# Fitting a nanobody to a Moraxella protein

Our target was a gingipain domain-containing protein from Moraxella, possibly a single domain of it: MGSLMNLGYCSTGVCESVWLALHLLESDYIGAYYVGDSGTDTSSIYGEDSPLAYSYESTPSVVNNGVAYYPIRLHFVGDMPIDESGEQINYVDFSQELLFNPITKEYQ

Our binder, a nanobody, started as: DVQLQESGGGSVQAGGSLTLSCTASGLTSRIKLMGWYRQAPGKERELIATILRGGGTIYKDSVQGRFIITRDNTGDNTKSTVTLQMNRLKPEDTAVYYCNTFSGPGGKNTWGQGTRVTVSS

A model of the two together, with the target as the first chain:
Amino acid sequence: MGSLMNLGYCSTGVCESVWLALHLLESDYIGAYYVGDSGTDTSSIYGEDSPLAYSYESTPSVVNNGVAYYPIRLHFVGDMPIDESGEQINYVDFSQELLFNPITKEYQ
Amino acid sequence: DVQLQESGGGSVQAGGSLTLSCTASGLTSRIKLMGWYRQAPGKERELIATILRGGGTIYKDSVQGRFIITRDNTGDNTKSTVTLQMNRLKPEDTAVYYCNTFSGPGGKNTWGQGTRVTVSS
Repeated sequence: MGSLMNLGYCSTGVCESVWLALHLLESDYIGAYYVGDSGTDTSSIYGEDSPLAYSYESTPSVVNNGVAYYPIRLHFVGDMPIDESGEQINYVDFSQELLFNPITKEYQ
Repeated sequence: DVQLQESGGGSVQAGGSLTLSCTASGLTSRIKLMGWYRQAPGKERELIATILRGGGTIYKDSVQGRFIITRDNTGDNTKSTVTLQMNRLKPEDTAVYYCNTFSGPGGKNTWGQGTRVTVSS
């Protein structure tokens, strides 16, 4: 059983963050496994009324089903770019379920 | 998409130093984290160090104080480079080191092909 850690930073008017899962590994140290996106806020660069501005965040929940690396659900809410260029920004309200792959050692 | 080019690595004696470099190209504006994992034969791949665009870092406990990750955000958004300075190397640091990027929104990992590091006693 591990815990979730939010790692975030703001620079030049953009704040970014991610979720990490912390687990005790076989060598008695705490491992960090990258889980997923926690959010981005660009409102300080563009202003809140700009069509290029966006802000979204995710809220994690865990499913304790007795496995060593529990599934994690991220619930995303807010304005999110939906294309690679970042020009199409839509309001979203959806969940993403992430399962730990023990072969690749990734949540996916 | 993001492409990664790794460089550095090689063999050194215990107590020595090495520097790894990884340059991402392509859709680098979406990259949130850049960093390094390693995998020794018969062991799990493990996070060594990772750094946010703005400089926030996480290190594996056993490398804290010995390894330094830095990220160069100068220039435009077409390339991003991360460097891992590995000091006071120990035989247990022997592994293949993989550059990794994590992109948002939603999350996507991209992995390098791996760079071998060998530390002899």

Numbering runs sequentially along each chain, with no antibody scheme. Every structure and outcome here came from computation, and none was measured in a lab.

The site consisted mostly of strands. The binder's CDR2 lay against target Met5, Leu7, Tyr9 and Leu20, while CDR1 and CDR3 met target Val18, Tyr34 and Asp37. CDR1 also reached an acidic target loop around Glu84, and the framework touched target Lys105 and Glu106. Each trial mutated the best design so far, which I will call the incumbent.

## The CDR loops across the strands

We began with G106F, and the call on predicted binding was neutral. The backbone of this CDR3 glycine had hydrogen-bonded to target Asp37 and Gln96, whereas phenylalanine rested on target Met80. Polar contacts were apparently traded for a nonpolar one of similar worth, and the starting design stayed.

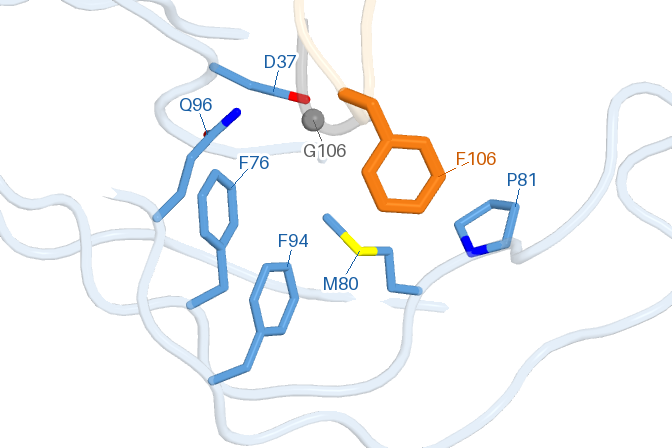
G106F near target Asp37, Met80 and Gln96, with the old side chain gray, the new one orange and target residues blue. Only one of the repeated predictions is pictured each time, with dashes for its possible hydrogen bonds; the discussion ignores those that don't recur across predictions.

L52I + G55N + F102L was predicted to come out level with the incumbent, and was not kept. In CDR2, Ile52 held target Leu7 and Tyr9 but lost Gly8, and Asn55 settled against Tyr9. In CDR3, Leu102 retained target Val18 and Gly36 while giving up Tyr34 and Asp37. Small gains and losses may have cancelled.

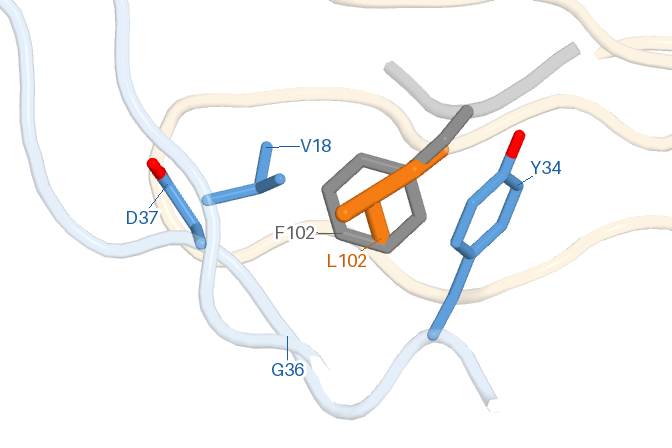
F102L beside target Val18, Tyr34, Gly36 and Asp37.

With S29Y + I58Y, the modelled interaction benefited, giving us a new incumbent. In CDR1, Ser29 had lacked a lasting partner, but tyrosine reached the backbone of target Glu84 with a hydrogen bond. In CDR2, Tyr58 kept isoleucine's contacts with target Met5 and Leu7, though not Leu20. The added reach in CDR1 may have helped, but the mutations arrived together and neither could claim the credit.

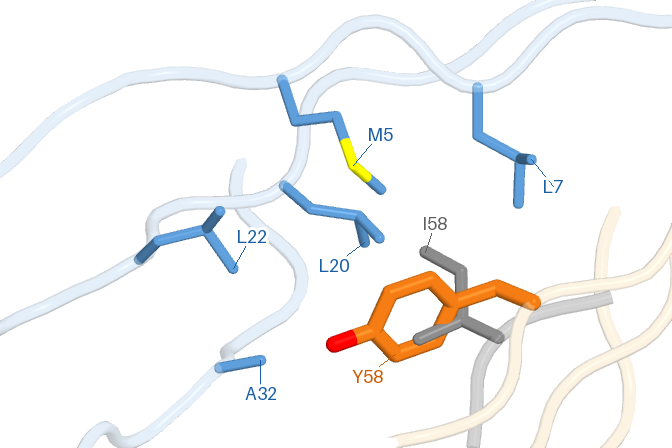
I58Y among target Met5, Leu7, Leu20, Leu22 and Ala32.

With Y58F in place, the binder was predicted to match the incumbent, so tyrosine stayed. The ring went from touching target Met5 and Leu7 to touching Met5, Leu20 and Ala32. On so greasy a patch, the hydroxyl probably contributed little.

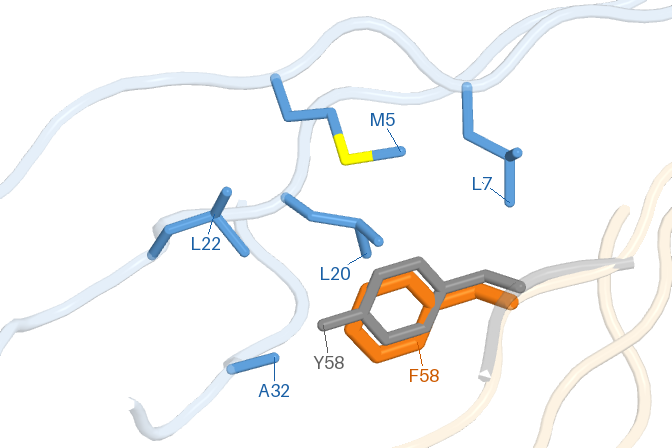
Y58F with target Met5, Leu7, Leu20 and Ala32.

## The polar edges of the site

For R30E + T50R + G54Q, the computed call was strongly unfavorable. The variant could not be placed reliably, leaving us only the old contacts. Binder Thr50 had packed against and hydrogen-bonded to target Tyr34, Arg30 had grazed target Glu84, and Gly54 had skimmed target Tyr9 and Ser11. An acid facing an acid, or crowding in CDR2, could have been responsible.

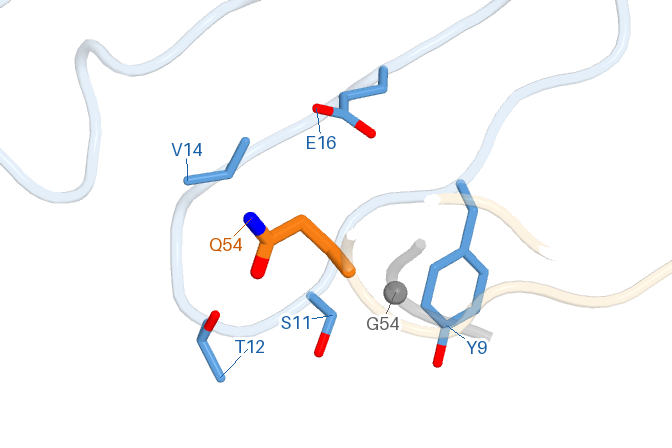
G54Q near target Tyr9, Ser11 and Glu16.

Y29N + R53F + G55V was expected to finish far behind the incumbent, and it too had no dependable bound structure. Phenylalanine could not replace the salt bridge from binder Arg53 to target Glu16. Asn29 may have been too short to reach target Glu84 as tyrosine had, and Val55 added bulk where glycine had brushed target Tyr9.

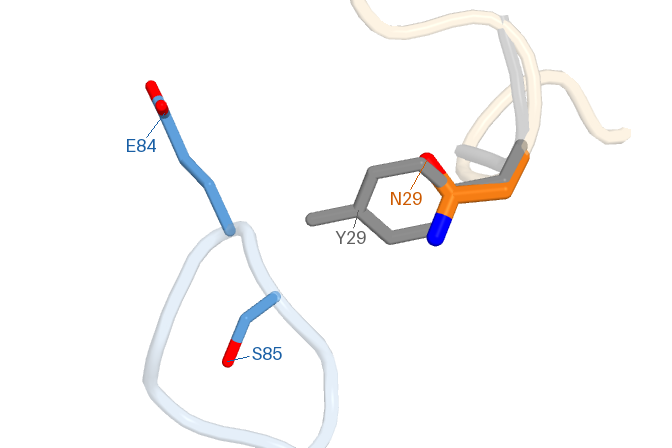
Y29N beside target Glu84 and Ser85.

With G104R, the predicted interaction was essentially unaffected, and glycine was retained. This CDR3 position went from a glancing contact with target Asp37 to a hydrogen bond with target Tyr54. Losses elsewhere, including the bridge from binder Arg53 to target Glu16, perhaps offset the gain. Notice that this bridge could go without a collapse.

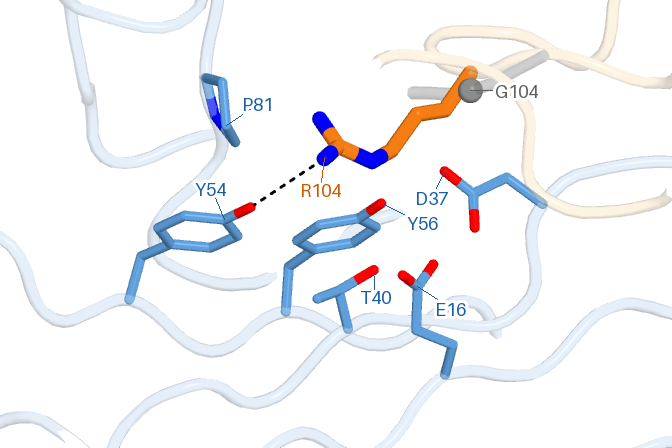
G104R with target Glu16, Asp37, Tyr54 and Tyr56.

## The centre around target Val18 and Tyr34, and its flanks

K32Y + N100F appeared, in the prediction, to underperform the incumbent badly. Lys32 in CDR1 had formed a salt bridge with target Asp37 and hydrogen bonds to target Thr40 and the backbones of Ser17 and Gly39. Binder Asn100 had leaned on target Tyr34. No trustworthy arrangement emerged for the variant. Tyrosine seemed a poor substitute for that well-surrounded positive charge, although Phe100 may have shared the blame.

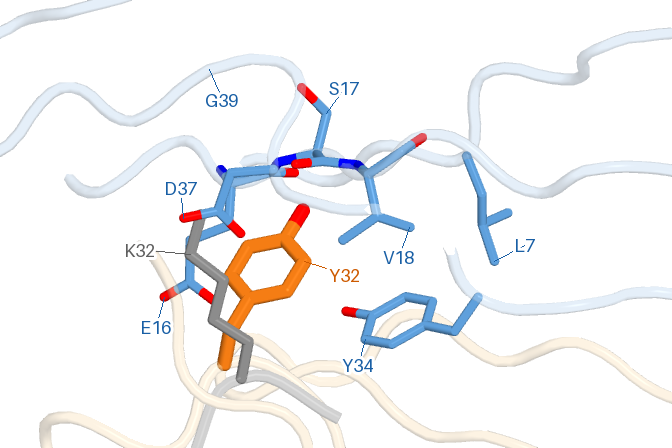
K32Y among target Glu16, Ser17, Val18, Asp37 and Gly39.

Next door, L33F drew an unfavorable call for predicted binding. Both side chains touched target Val18 and Tyr34, but with the ring present, binder Tyr37, Leu47 and Thr50 all lost hold of Tyr34. The larger residue probably disturbed its neighbours' fit.

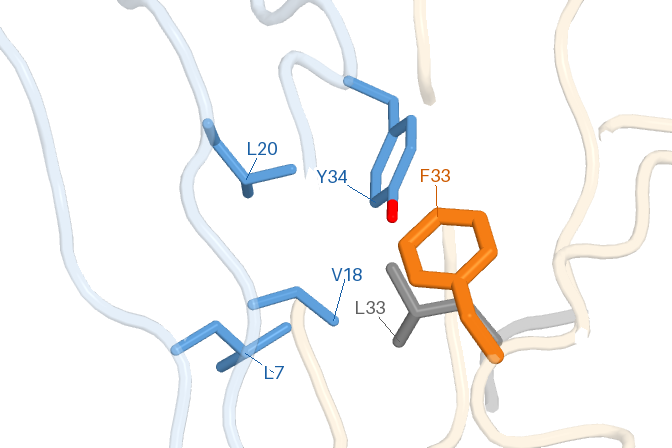
L33F against target Val18 and Tyr34.

Y29M was computed to come out even with the incumbent, which remained in place. Methionine gave up the hydrogen bond to the backbone of target Glu84 and found no stable partner. That bond therefore seemed dispensable, a reason for caution in crediting it with the earlier gain.

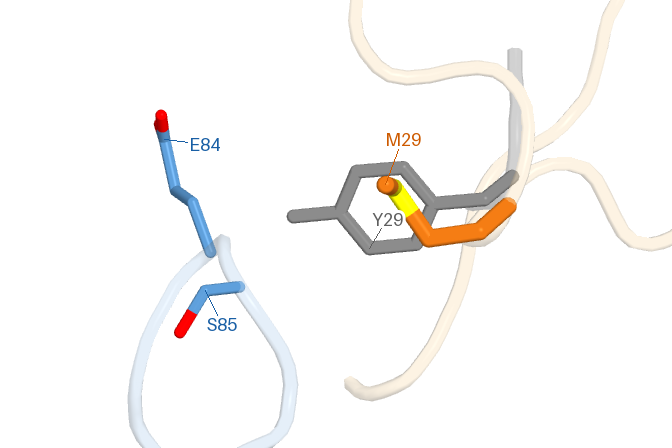
Y29M near target Glu84 and Ser85.

With G56W, the modelled interaction suffered severely. This CDR2 glycine had only brushed target Tyr9, and the variant had no well-defined position on the target. Perhaps tryptophan found no room, or the loop needed glycine's backbone freedom. A residue with little contact was not necessarily free to change.

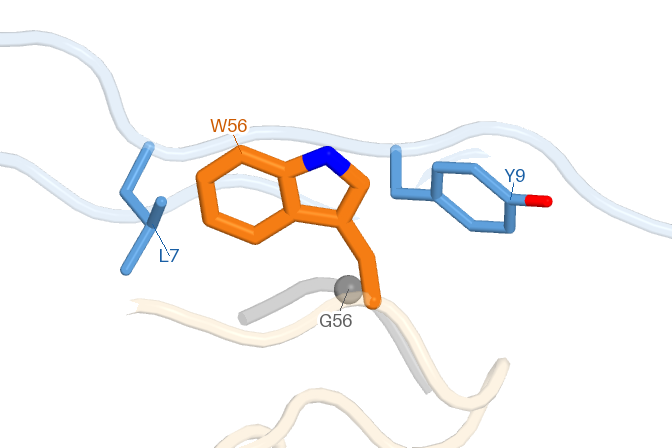
G56W beside target Leu7 and Tyr9.

With F102H in place, the binder was predicted to outbind the incumbent by a wide margin, and it took over. Phenylalanine had covered target Val18, Tyr34 and Gly36, while histidine touched only Tyr34. Binder Arg30 gained contacts along target Glu84, Ser85 and Gly86, but binder Tyr37, Leu47 and Thr50 lost Tyr34, just as with L33F. The contacts thus did not readily explain the gain, and they weakened our account of L33F. A smaller, polar ring may have suited the neighbourhood of target Asp37.

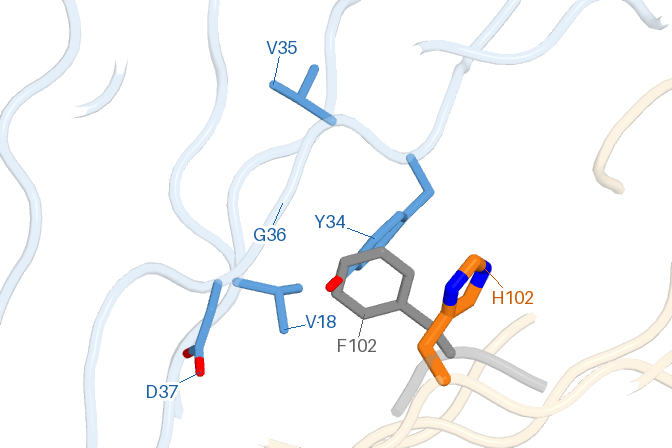
F102H with target Val18, Tyr34, Gly36 and Asp37.

K32M was evaluated next, and the computed verdict was strongly unfavorable. Methionine still lay against target Glu16 and Asp37, but the salt bridge vanished, along with hydrogen bonds to target Ser17, Gly39, Thr40 and Tyr56. Because methionine roughly preserves lysine's shape, this lone mutation pointed to the charged amino group as the part that mattered.

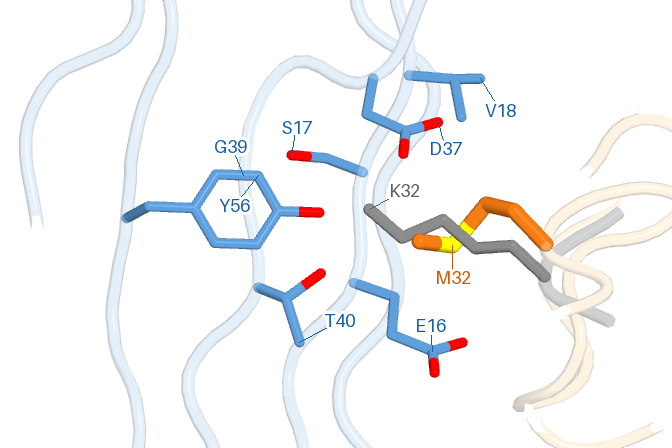
K32M among target Ser17, Asp37, Gly39, Thr40 and Tyr56.

## The hydrophobic patch and the acidic loop

Y29F + T57R + Y58L was predicted to land far behind the incumbent. Binder Phe29 still touched target Ser85 but lost tyrosine's hydrogen bond to its backbone. Arg57, like threonine, scarcely met target Leu7. Tyr58 had by now spread over target Met5, Leu20, Leu22 and Ala32, whereas leucine reached only Met5 and Leu7. Since position 29 had tolerated methionine, reduced coverage of this patch was a plausible cause, though not an isolated one.

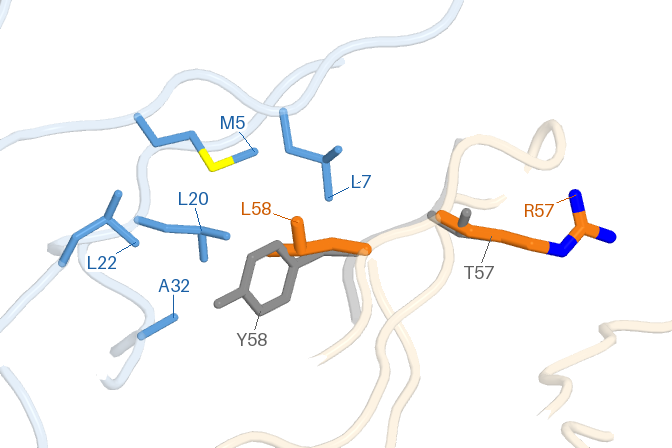
Y58L + T57R with target Met5, Leu7, Leu20, Leu22 and Ala32.

With P105V + G106Q + N109T, the predicted interaction benefited, and this CDR3 variant became the incumbent. Val105 kept proline's packing on target Tyr56 and Met80, added Asp83 and Glu84, and made backbone hydrogen bonds to Asp37 and Glu84. Gln106 settled on target Asp83, which glycine had only grazed, and Thr109 faintly touched target Glu106 where asparagine had no steady partner. The backbone of binder Gly104 also bonded to target Glu84. Replacing proline frees an amide and loosens the backbone, which may have let the loop fit better, but no mutation here was tried alone.

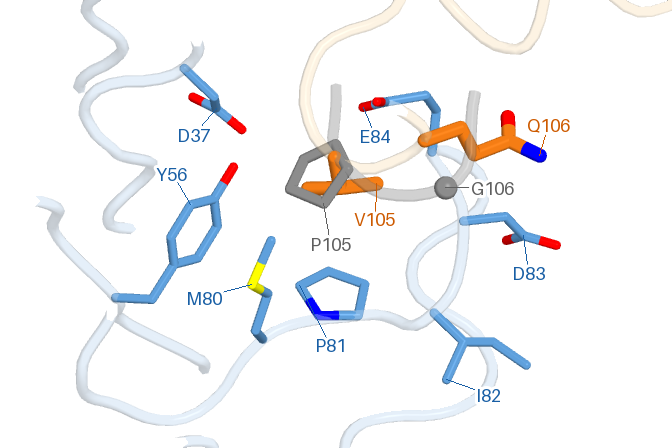
P105V + G106Q near target Asp37, Tyr56, Met80, Asp83 and Glu84.

Carrying L52I + G56V + S103Y, the binder was expected to fall well short of the incumbent. Val56 took over target Leu7, Gly8 and Tyr9, previously covered by binder Leu52, while Ile52 shifted toward target Glu16 and Ser17. Position 103 exchanged a faint contact with target Glu84 for one with Tyr34, and CDR3 lost its backbone bonds to Glu84. L52I had appeared in a neutral trial, so suspicion fell more on the other mutations.

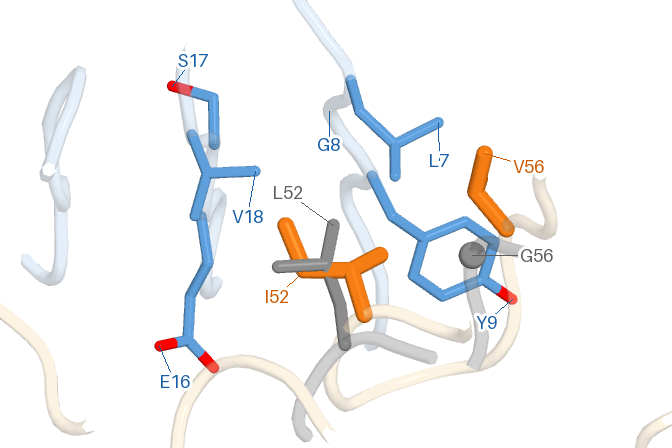
L52I + G56V with target Leu7, Gly8, Tyr9, Glu16, Ser17 and Val18.

For G55K + G56L + S103E, the call on modelled binding was strongly unfavorable. Both glycines had skimmed target Tyr9. Now Lys55 found no partner, Leu56 occupied target Leu7, Gly8 and Tyr9, and binder Leu52 lost Tyr9. Glu103 hardly touched the target, and binder Gly104 lost its bond to target Glu84. Again, bulk at 56 may have competed with Leu52, or replacing Ser103 may have unsettled CDR3.

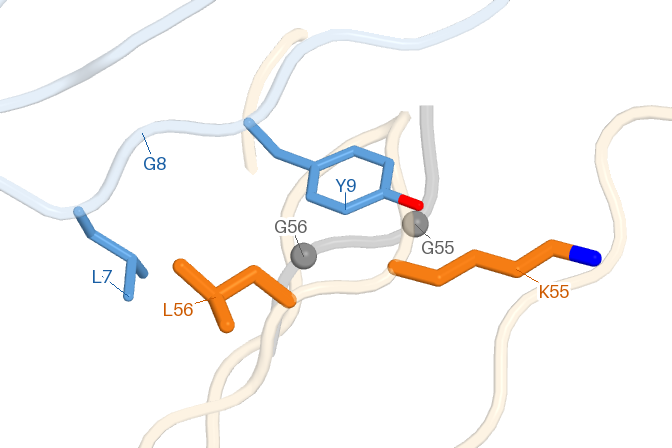
G56L + G55K beside target Leu7, Gly8 and Tyr9.

L52T + Y58F + V105P was predicted to trail the incumbent by a long way. Thr52 kept only target Leu7, losing Gly8, Tyr9 and Val18, while Phe58 held most of its patch. Pro105 retained target Tyr56 and Met80 but lost the backbone bonds and the contact with the acidic loop. Y58F alone had been neutral, so the damage probably came from position 52, position 105 or both.

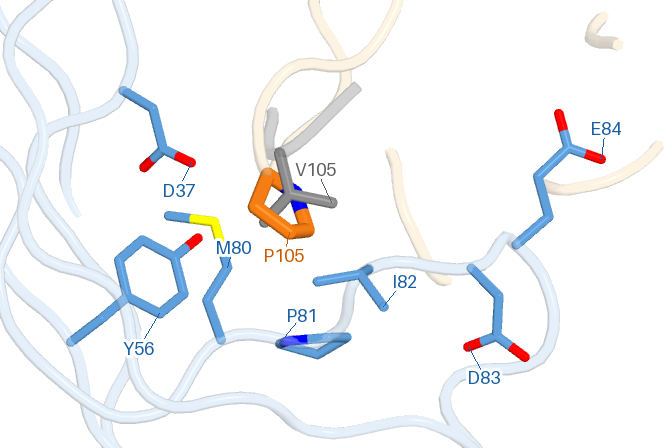
V105P with target Asp37, Tyr56, Met80, Asp83 and Glu84.

## The whole interface

The best design carried S29Y + I58Y + F102H + P105V + G106Q + N109T. Its interface was modelled with confidence, and it was predicted to bind far better than the start.

Its sequence was: DVQLQESGGGSVQAGGSLTLSCTASGLTYRIKLMGWYRQAPGKERELIATILRGGGTYYKDSVQGRFIITRDNTGDNTKSTVTLQMNRLKPEDTAVYYCNTHSGVQGKTTWGQGTRVTVSS

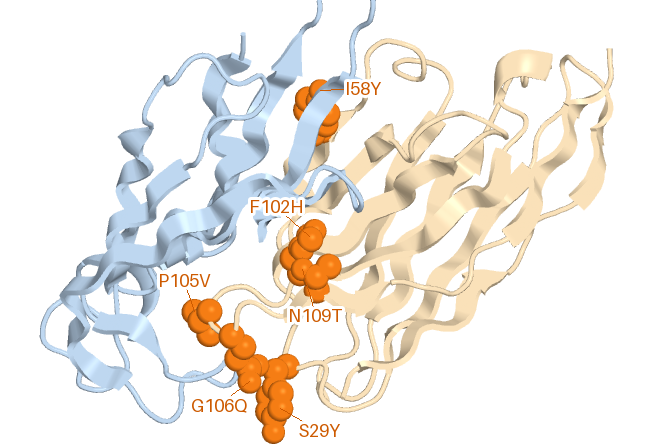
The final complex, with the target pale blue, the binder pale orange and side chains that differ from the start as orange spheres.

So what did this target want? At the centre, the predictions favored a positive lysine at binder position 32, held by target Asp37 and nearby hydrogen-bond acceptors. Against target Tyr34, they preferred leucine at 33 and histidine at 102 to phenylalanine at either position.

In CDR2, they favored an aromatic ring at 58, tyrosine or phenylalanine, over the target's Met5 and Leu20 patch, with hydrophobic Leu52 along target Leu7 to Tyr9. In CDR3, they favored Val105 and Gln106, with a backbone able to bond to target Asp37 and Glu84. These preferences rested largely on combined mutations. Binder positions 29 and 104 were more forgiving when changed alone.

The predictions argued against removing the charge at binder position 32, enlarging Leu33 or putting bulk in place of Gly56. Less certainly, they also disfavored a small polar residue at 52, a large one at 103 and a return to proline at 105.